The spore protease YyaC from a Clostridiaceae bacterium poses a problem of mixed chemistry. The site is mostly helical, with aromatic rings set among histidines and charged side chains, so a binder has to cover ring faces without stranding the polar groups beside them.

Target sequence: MKDYIDVHKRGAAYDLSRAVNKRISSIPFDKTIIVLCIGTDRSTGDSLGPLVGYRLGKYRLPYIKVIGNLEWPVHAANLDQTLKRIKSETPHHFIIAIDACLGMPGHVGRITVGNGPIRPGAGLKKDLPETGDMHVTGIVNHGGWMEFMVLQNTRLSLVMKMAETIADGLHHALWKYNRSRMEYMSRSIR

Starting minibinder, 66 residues: MKKIVKKMPNALRTLFNGTYAAGHETGVIDYDALALIDKVTEEVDALKEANGGTDEDMAKTEDDDN

This is the structural model for those sequences.
Amino acid sequence: MKDYIDVHKRGAAYDLSRAVNKRISSIPFDKTIIVLCIGTDRSTGDSLGPLVGYRLGKYRLPYIKVIGNLEWPVHAANLDQTLKRIKSETPHHFIIAIDACLGMPGHVGRITVGNGPIRPGAGLKKDLPETGDMHVTGIVNHGGWMEFMVLQNTRLSLVMKMAETIADGLHHALWKYNRSRMEYMSRSIR
Amino acid sequence: MKKIVKKMPNALRTLFNGTYAAGHETGVIDYDALALIDKVTEEVDALKEANGGTDEDMAKTEDDDN
């Protein structure tokens, strides 16, 4: 079952944190959680992932890997190599995939939290692998026509607010997970 | 008791927003505030389950999440 958060409602980040925590609280502590932020800053609509990575990267989250940001984005040209690197360097992992998408006009500003992978990229980015063990996606504009033009004409203020909401909600959920992990490791040693 | 349960989720949302707004402004997250948010969230969730496991009484507010 998916959770839907309207970025314009008060408390969206708190509600997002709860939705993420419901899905990550049972992840075995021998797995490394990776937040994989997909997109580029070359269009406003595709910048959601990199903006999440940028904001989330300013927080201290030990034992959590954040991959993809404004300086070092993960996009169609390097997604396959990034996934191969993750498998090689972090074989026991859980990926939370972050990406922008297009949707119904009445759903613009909706953030979706769900189990399972996404197929990243809207429009013309075919043949990209399914990515993630869970996902957080933001509907940045409507779909169904000229998707490359729609992504370029997406309002930056909306994308920024969605990125703030996702990053703050993720930070809280991941911090809570880290506390539980550290408590478990302490009891296991003693 | 029902008024406290209806008001507490919005109070938690306000505290959450304030904690992260301040963290962004100062560069430092108040982790004691986050721990308090978690503790109160668990208490509110336990009260909601004792009241029948749904937010039916709170559906009238239109502010509820899932």

Every structure and every effect on binding here is computed by a predictive model, not measured. The binder meets the site with two helices, and each mutant is compared with the parent sequence, meaning the best design so far.

With L34R in place, the binder is predicted to fall far short of the parent sequence. Leu34, on the second helix, lies against target His172 and Trp175, whereas the arginine mutant finds no reliable pose. Burying a charge between these rings is probably costly.

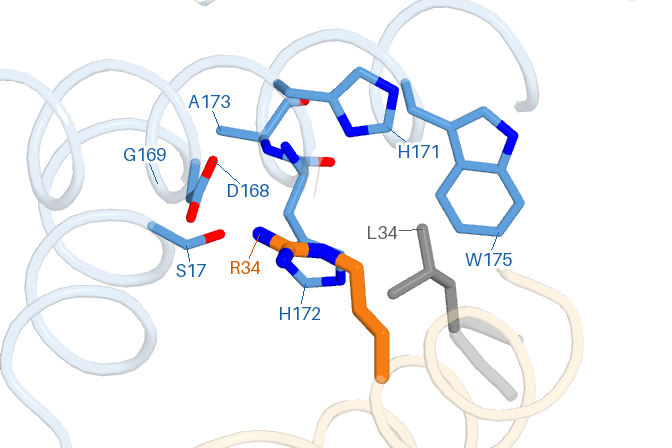
L34R overlaid on the parent pose near target His172 and Trp175, with the old side chain gray, the new one orange and target residues blue. Only one of the repeated predictions is pictured each time, with dashes for its possible hydrogen bonds; the text counts only contacts that most of the models share.

Relative to the parent sequence, L15M/K60Y/E62D makes a better predicted binder. Neither position 15 in the first helix nor positions 60 and 62 in the tail touch the target consistently, before or after, so the contacts leave the gain unexplained. All three mutations are carried forward.

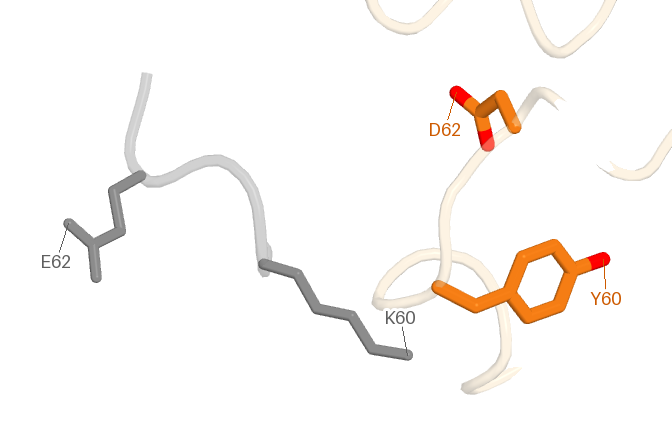
K60Y and E62D, with no target residue close enough to draw.

With D38Q, the modelled binder holds the target far less firmly. Asp38, on the second helix, hydrogen-bonds to target His172, rests against Lys176 and forms a salt bridge with Arg179. Glutamine is longer and neutral, and no dependable pose emerges, suggesting that this basic patch needs a compact carboxylate.

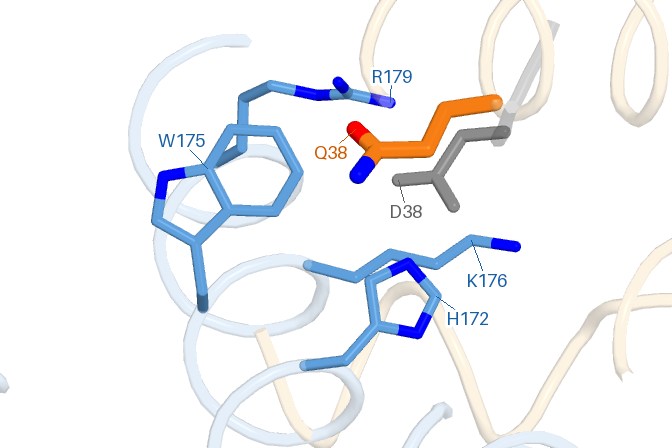
D38Q overlaid on the parent pose beside target His172, Trp175, Lys176 and Arg179.

All told, the L34F mutant is expected to bind much more weakly. Phenylalanine keeps leucine's contacts with target His172 and Trp175 and adds His171. Elsewhere, binder Tyr20 gains a hydrogen bond to the backbone of target Asp168, while binder His24 loses target Glu164 and Asp168. The larger ring may disturb the fit of the helices, so greasiness alone seems insufficient here.

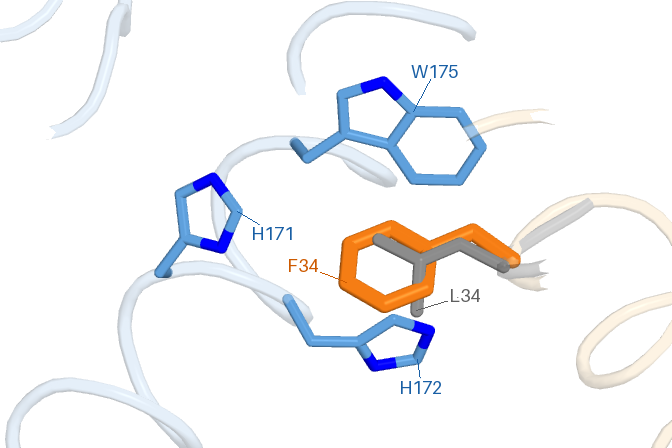
L34F among target His171, His172 and Trp175.

With F16Y/A35N/E42R in place, the binder appears in the model to do far worse than the parent sequence. On the first helix, Phe16 nestles among target Ala13, Tyr14, Ser17 and His172; tyrosine gives up Ser17 and hydrogen-bonds to His172. On the second, Asn35 leans on target Trp175, which alanine only grazed, and Arg42 forfeits glutamate's salt bridge to target Lys176. The pose shifts, and no single mutation can be blamed.

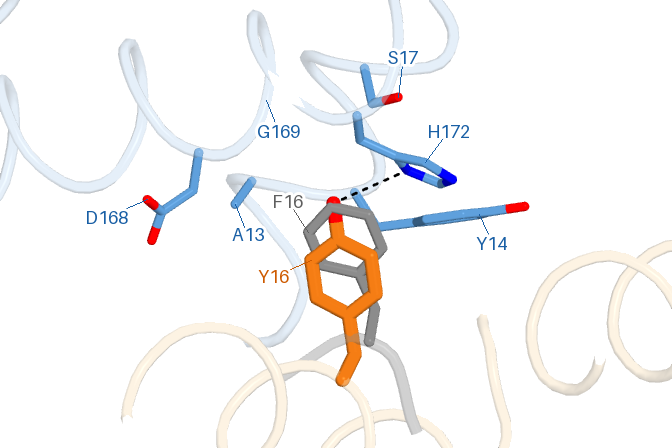
F16Y near target Ala13, Tyr14, Ser17 and His172.

Relative to the parent sequence, G53L improves predicted binding and is kept. This loop position makes no lasting target contact as either residue. Farther along, however, binder Tyr60 now settles against target Lys9 and Arg10, and binder Asp62 pairs with that lysine. Replacing a flexible glycine may steer the tail toward this basic loop.

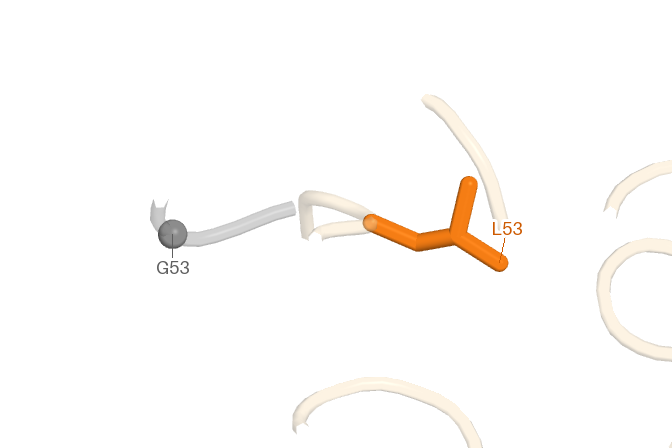
G53L, with no target residue within drawing range.

With R13K, the binder is predicted to hold the target less firmly. Lysine preserves what arginine does from the first helix, touching target Gly11 and Tyr14 and pairing with Asp15. Yet binder Tyr60 and Asp62 both lose target Lys9. Arginine's broad, flat head may organize this corner better than a simple amine.

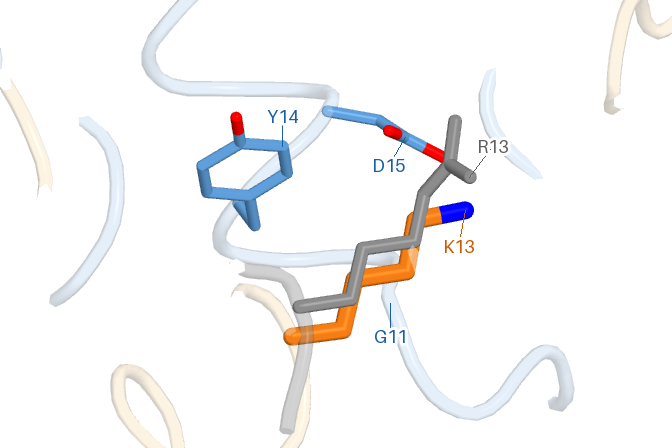
R13K beside target Gly11, Tyr14 and Asp15.

All told, the D45R mutant binds far more weakly in the prediction. Asp45, on the second helix, forms a salt bridge with target Arg18, while its replacement finds no stable partner. The reversal probably turns attraction into repulsion, especially with binder Lys48 already near that target arginine.

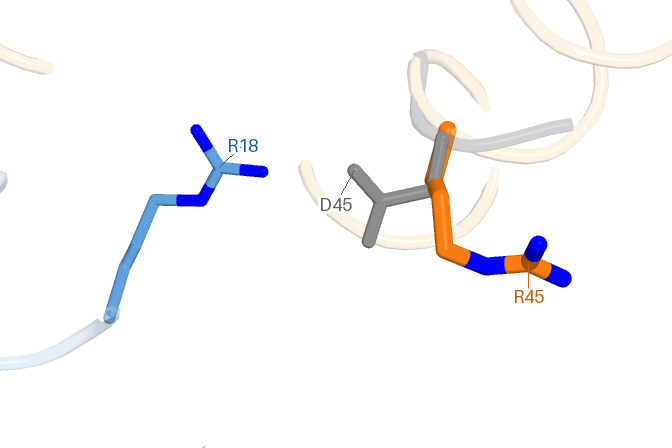
D45R and target Arg18.

With Y31L in place, the binder is expected to underperform the parent sequence. Tyr31, on the second helix, spans target His171 and Trp175 and hydrogen-bonds to the histidine. Leucine retains only the tryptophan contact, so the loss likely reflects the missing ring, hydroxyl or both.

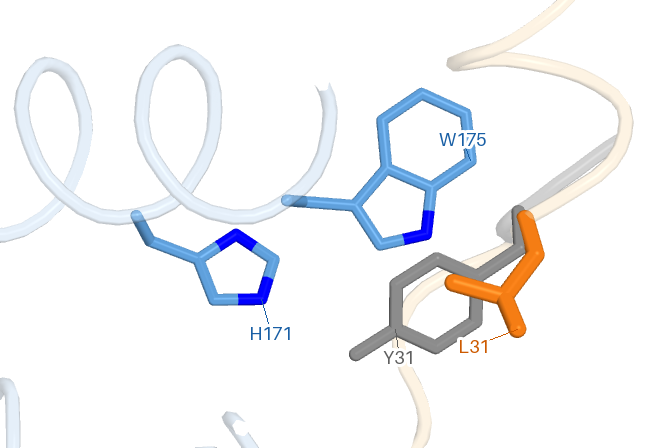
Y31L next to target His171 and Trp175.

Relative to the parent sequence, Y60D gives a roughly equivalent predicted binder and is not adopted. In the tail, tyrosine's packing on target Lys9 and Arg10 gives way to hydrogen bonds with the backbone of Arg10 and Gly11. The new carboxylate also approaches the like charge of target Asp15, so gains and costs may cancel.

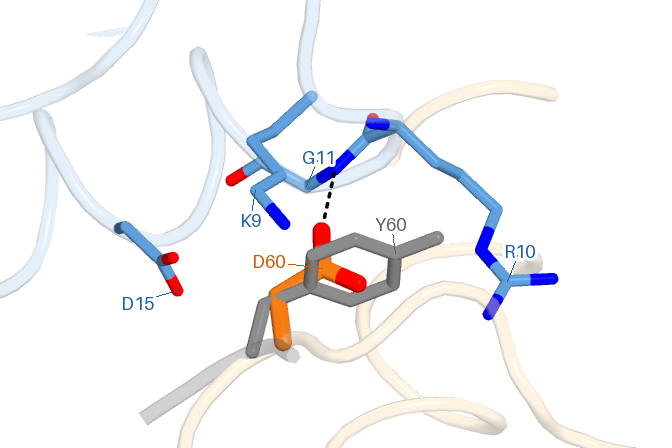
Y60D near target Lys9, Arg10, Gly11 and Asp15.

With L12I/F16H/D62E, the modelled binder holds the target about as firmly, and the parent sequence stays. Ile12 covers target Tyr14 as leucine did, while Glu62 merely brushes target Lys9 instead of forming a salt bridge. His16 trades target Ser17 for a hydrogen bond to His172. Tyrosine made the same trade, so that exchange alone is unlikely to explain the earlier drop.

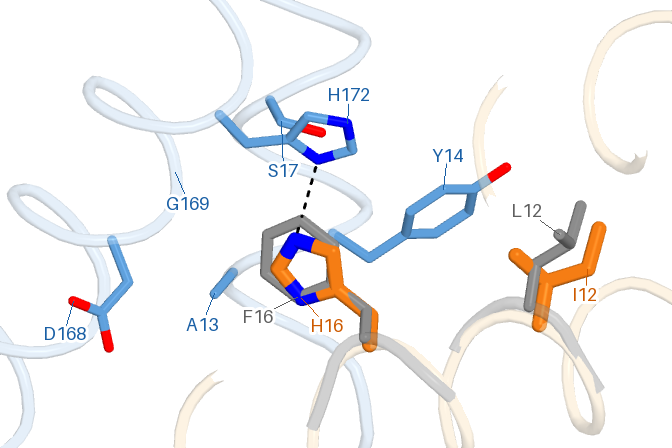
F16H and L12I near target Ala13, Tyr14, Ser17 and His172.

All told, the F16Y/Y60F/D65E mutant is predicted to bind much more weakly. Tyr16 again exchanges target Ser17 for a bond to His172. In the tail, Phe60 keeps only target Arg10, Glu65 preserves aspartate's salt bridge to that arginine, and Asp62 loses target Lys9. Tyrosine may be too long for position 16, though it is not tested alone.

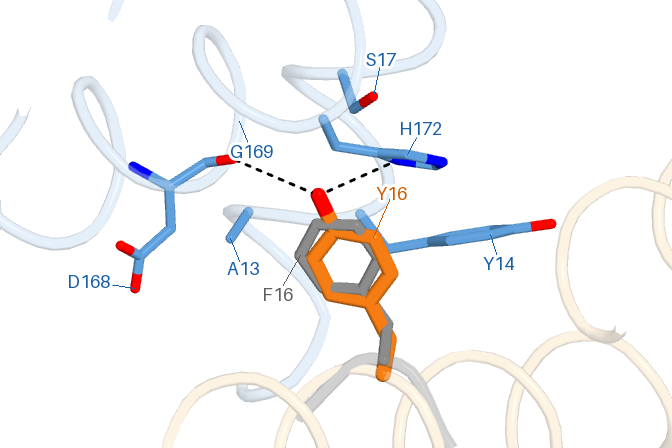
F16Y among target Ala13, Tyr14, Ser17 and His172.

With P9Y in place, the binder is predicted to outbind the parent sequence, and the mutation is retained. Pro9, in the first helix, has no persistent target contact, and tyrosine only skims target Tyr14 and Arg18. Binder His24 gains packing on target Arg55, while binder Asn17 loses a hydrogen bond to the backbone of target Arg10. Such light contacts explain little; removing proline may also steady the helix.

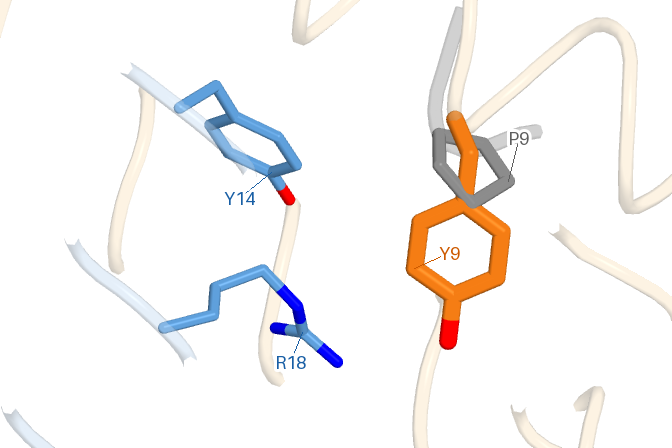
P9Y near target Tyr14 and Arg18.

Relative to the parent sequence, I37V leaves predicted binding about the same and is set aside. On the second helix, valine rests on target Tyr14, which isoleucine only grazes, and binder Asn17 regains its hydrogen bond. Either branched side chain seems adequate.

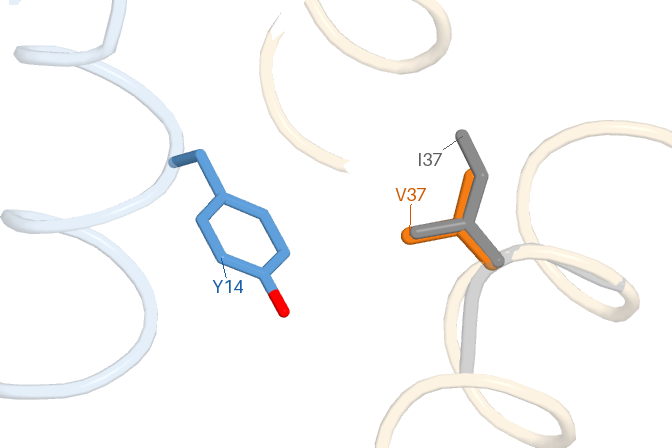
I37V beside target Tyr14.

With Y60F, the binder is expected to hold the target about as firmly, so the parent sequence is unchanged. Phenylalanine lies against target Lys9 and Arg10 just as tyrosine does. The hydroxyl looks dispensable, which makes this mutation a less likely cause of the F16Y/Y60F/D65E loss.

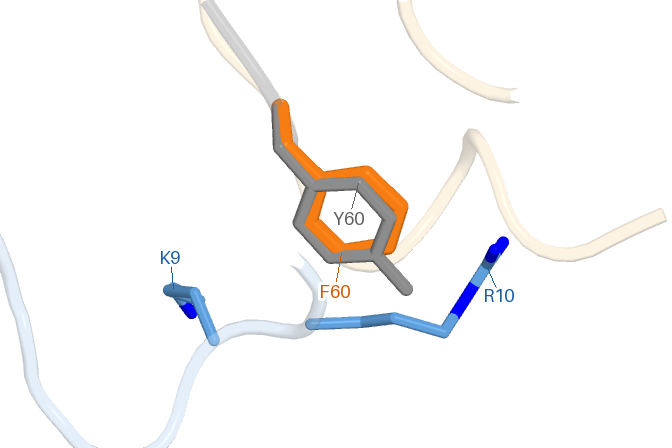
Y60F against target Lys9 and Arg10.

All told, the R13W/F16Y/N17Q mutant has weaker computed binding. Trp13 adds contact with target Arg10 but cannot keep the salt bridge to Asp15. Tyr16 repeats its earlier exchange, and Gln17, like asparagine, only brushes the target loop. Binder Leu12 also slips off target Tyr14. The lost charge pair and the longer side chain at position 16 are both plausible causes.

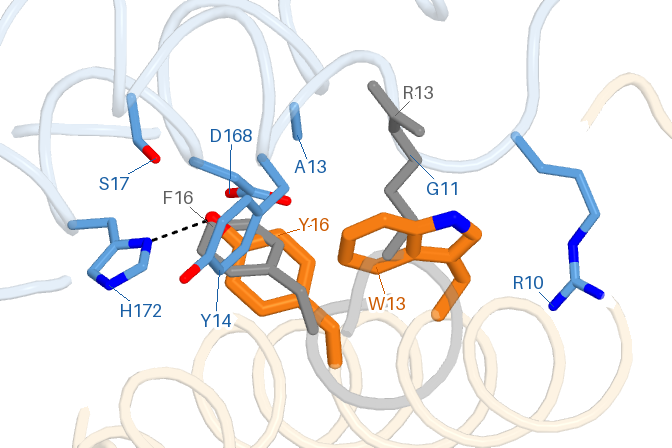
R13W and F16Y near target Arg10, Gly11, Tyr14, Ser17 and His172.

With I29K in place, the binder appears in the model to trail the parent sequence. Ile29, in the loop between the helices, sits on target Tyr59 and His171. Lysine holds neither, and binder Tyr31 loses its packing and hydrogen bond to target His171 too. Isoleucine probably both covers these rings and positions its neighbor.

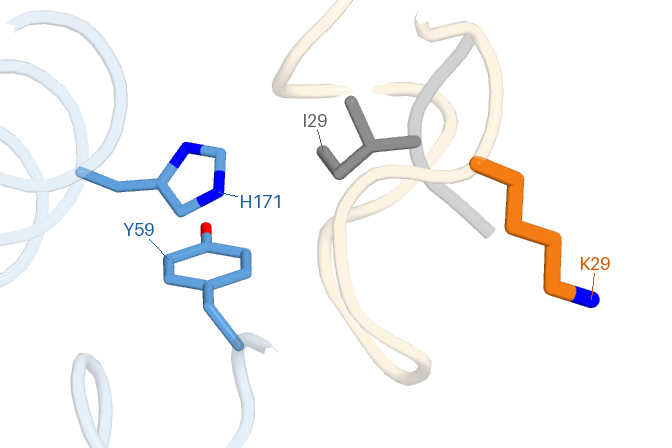
I29K near target Tyr59 and His171.

The best design overall carries P9Y/L15M/G53L/K60Y/E62D. It is predicted to bind far better than the start, with a confidently modelled interface.

Final sequence: MKKIVKKMYNALRTMFNGTYAAGHETGVIDYDALALIDKVTEEVDALKEANGLTDEDMAYTDDDDN

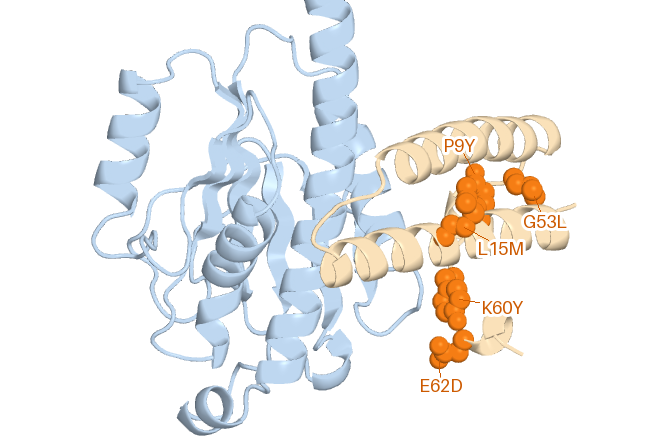
The final complex, with the target pale blue, the binder pale orange and side chains that differ from the start as orange spheres.

The predictions favor a closely fitted nonpolar center. Binder Leu34 suits target His172 and Trp175, while Ile29 and Tyr31 flank target His171. Binder Phe16 fits between target Tyr14 and His172; histidine is tolerated in one combination, whereas every mutant containing Tyr16 fares worse. Binder Tyr20 bonds to target His171 and His172, His24 to Arg55, and Thr41 to Tyr14, although these positions are never varied.

Around that center, the predictions favor complementary charges: binder Asp38 for target Arg179, Asp45 for Arg18, and Arg13 for Asp15. They disfavor arginine or phenylalanine at binder position 34, lysine at 13 or 29, leucine at 31, and glutamine or arginine replacing the acids at 38 and 45, respectively. The modelled gains come from outside the core, including Tyr9 and Leu53, with an acidic tail lying along target Lys9 and Arg10 and accepting tyrosine, phenylalanine or aspartate at position 60.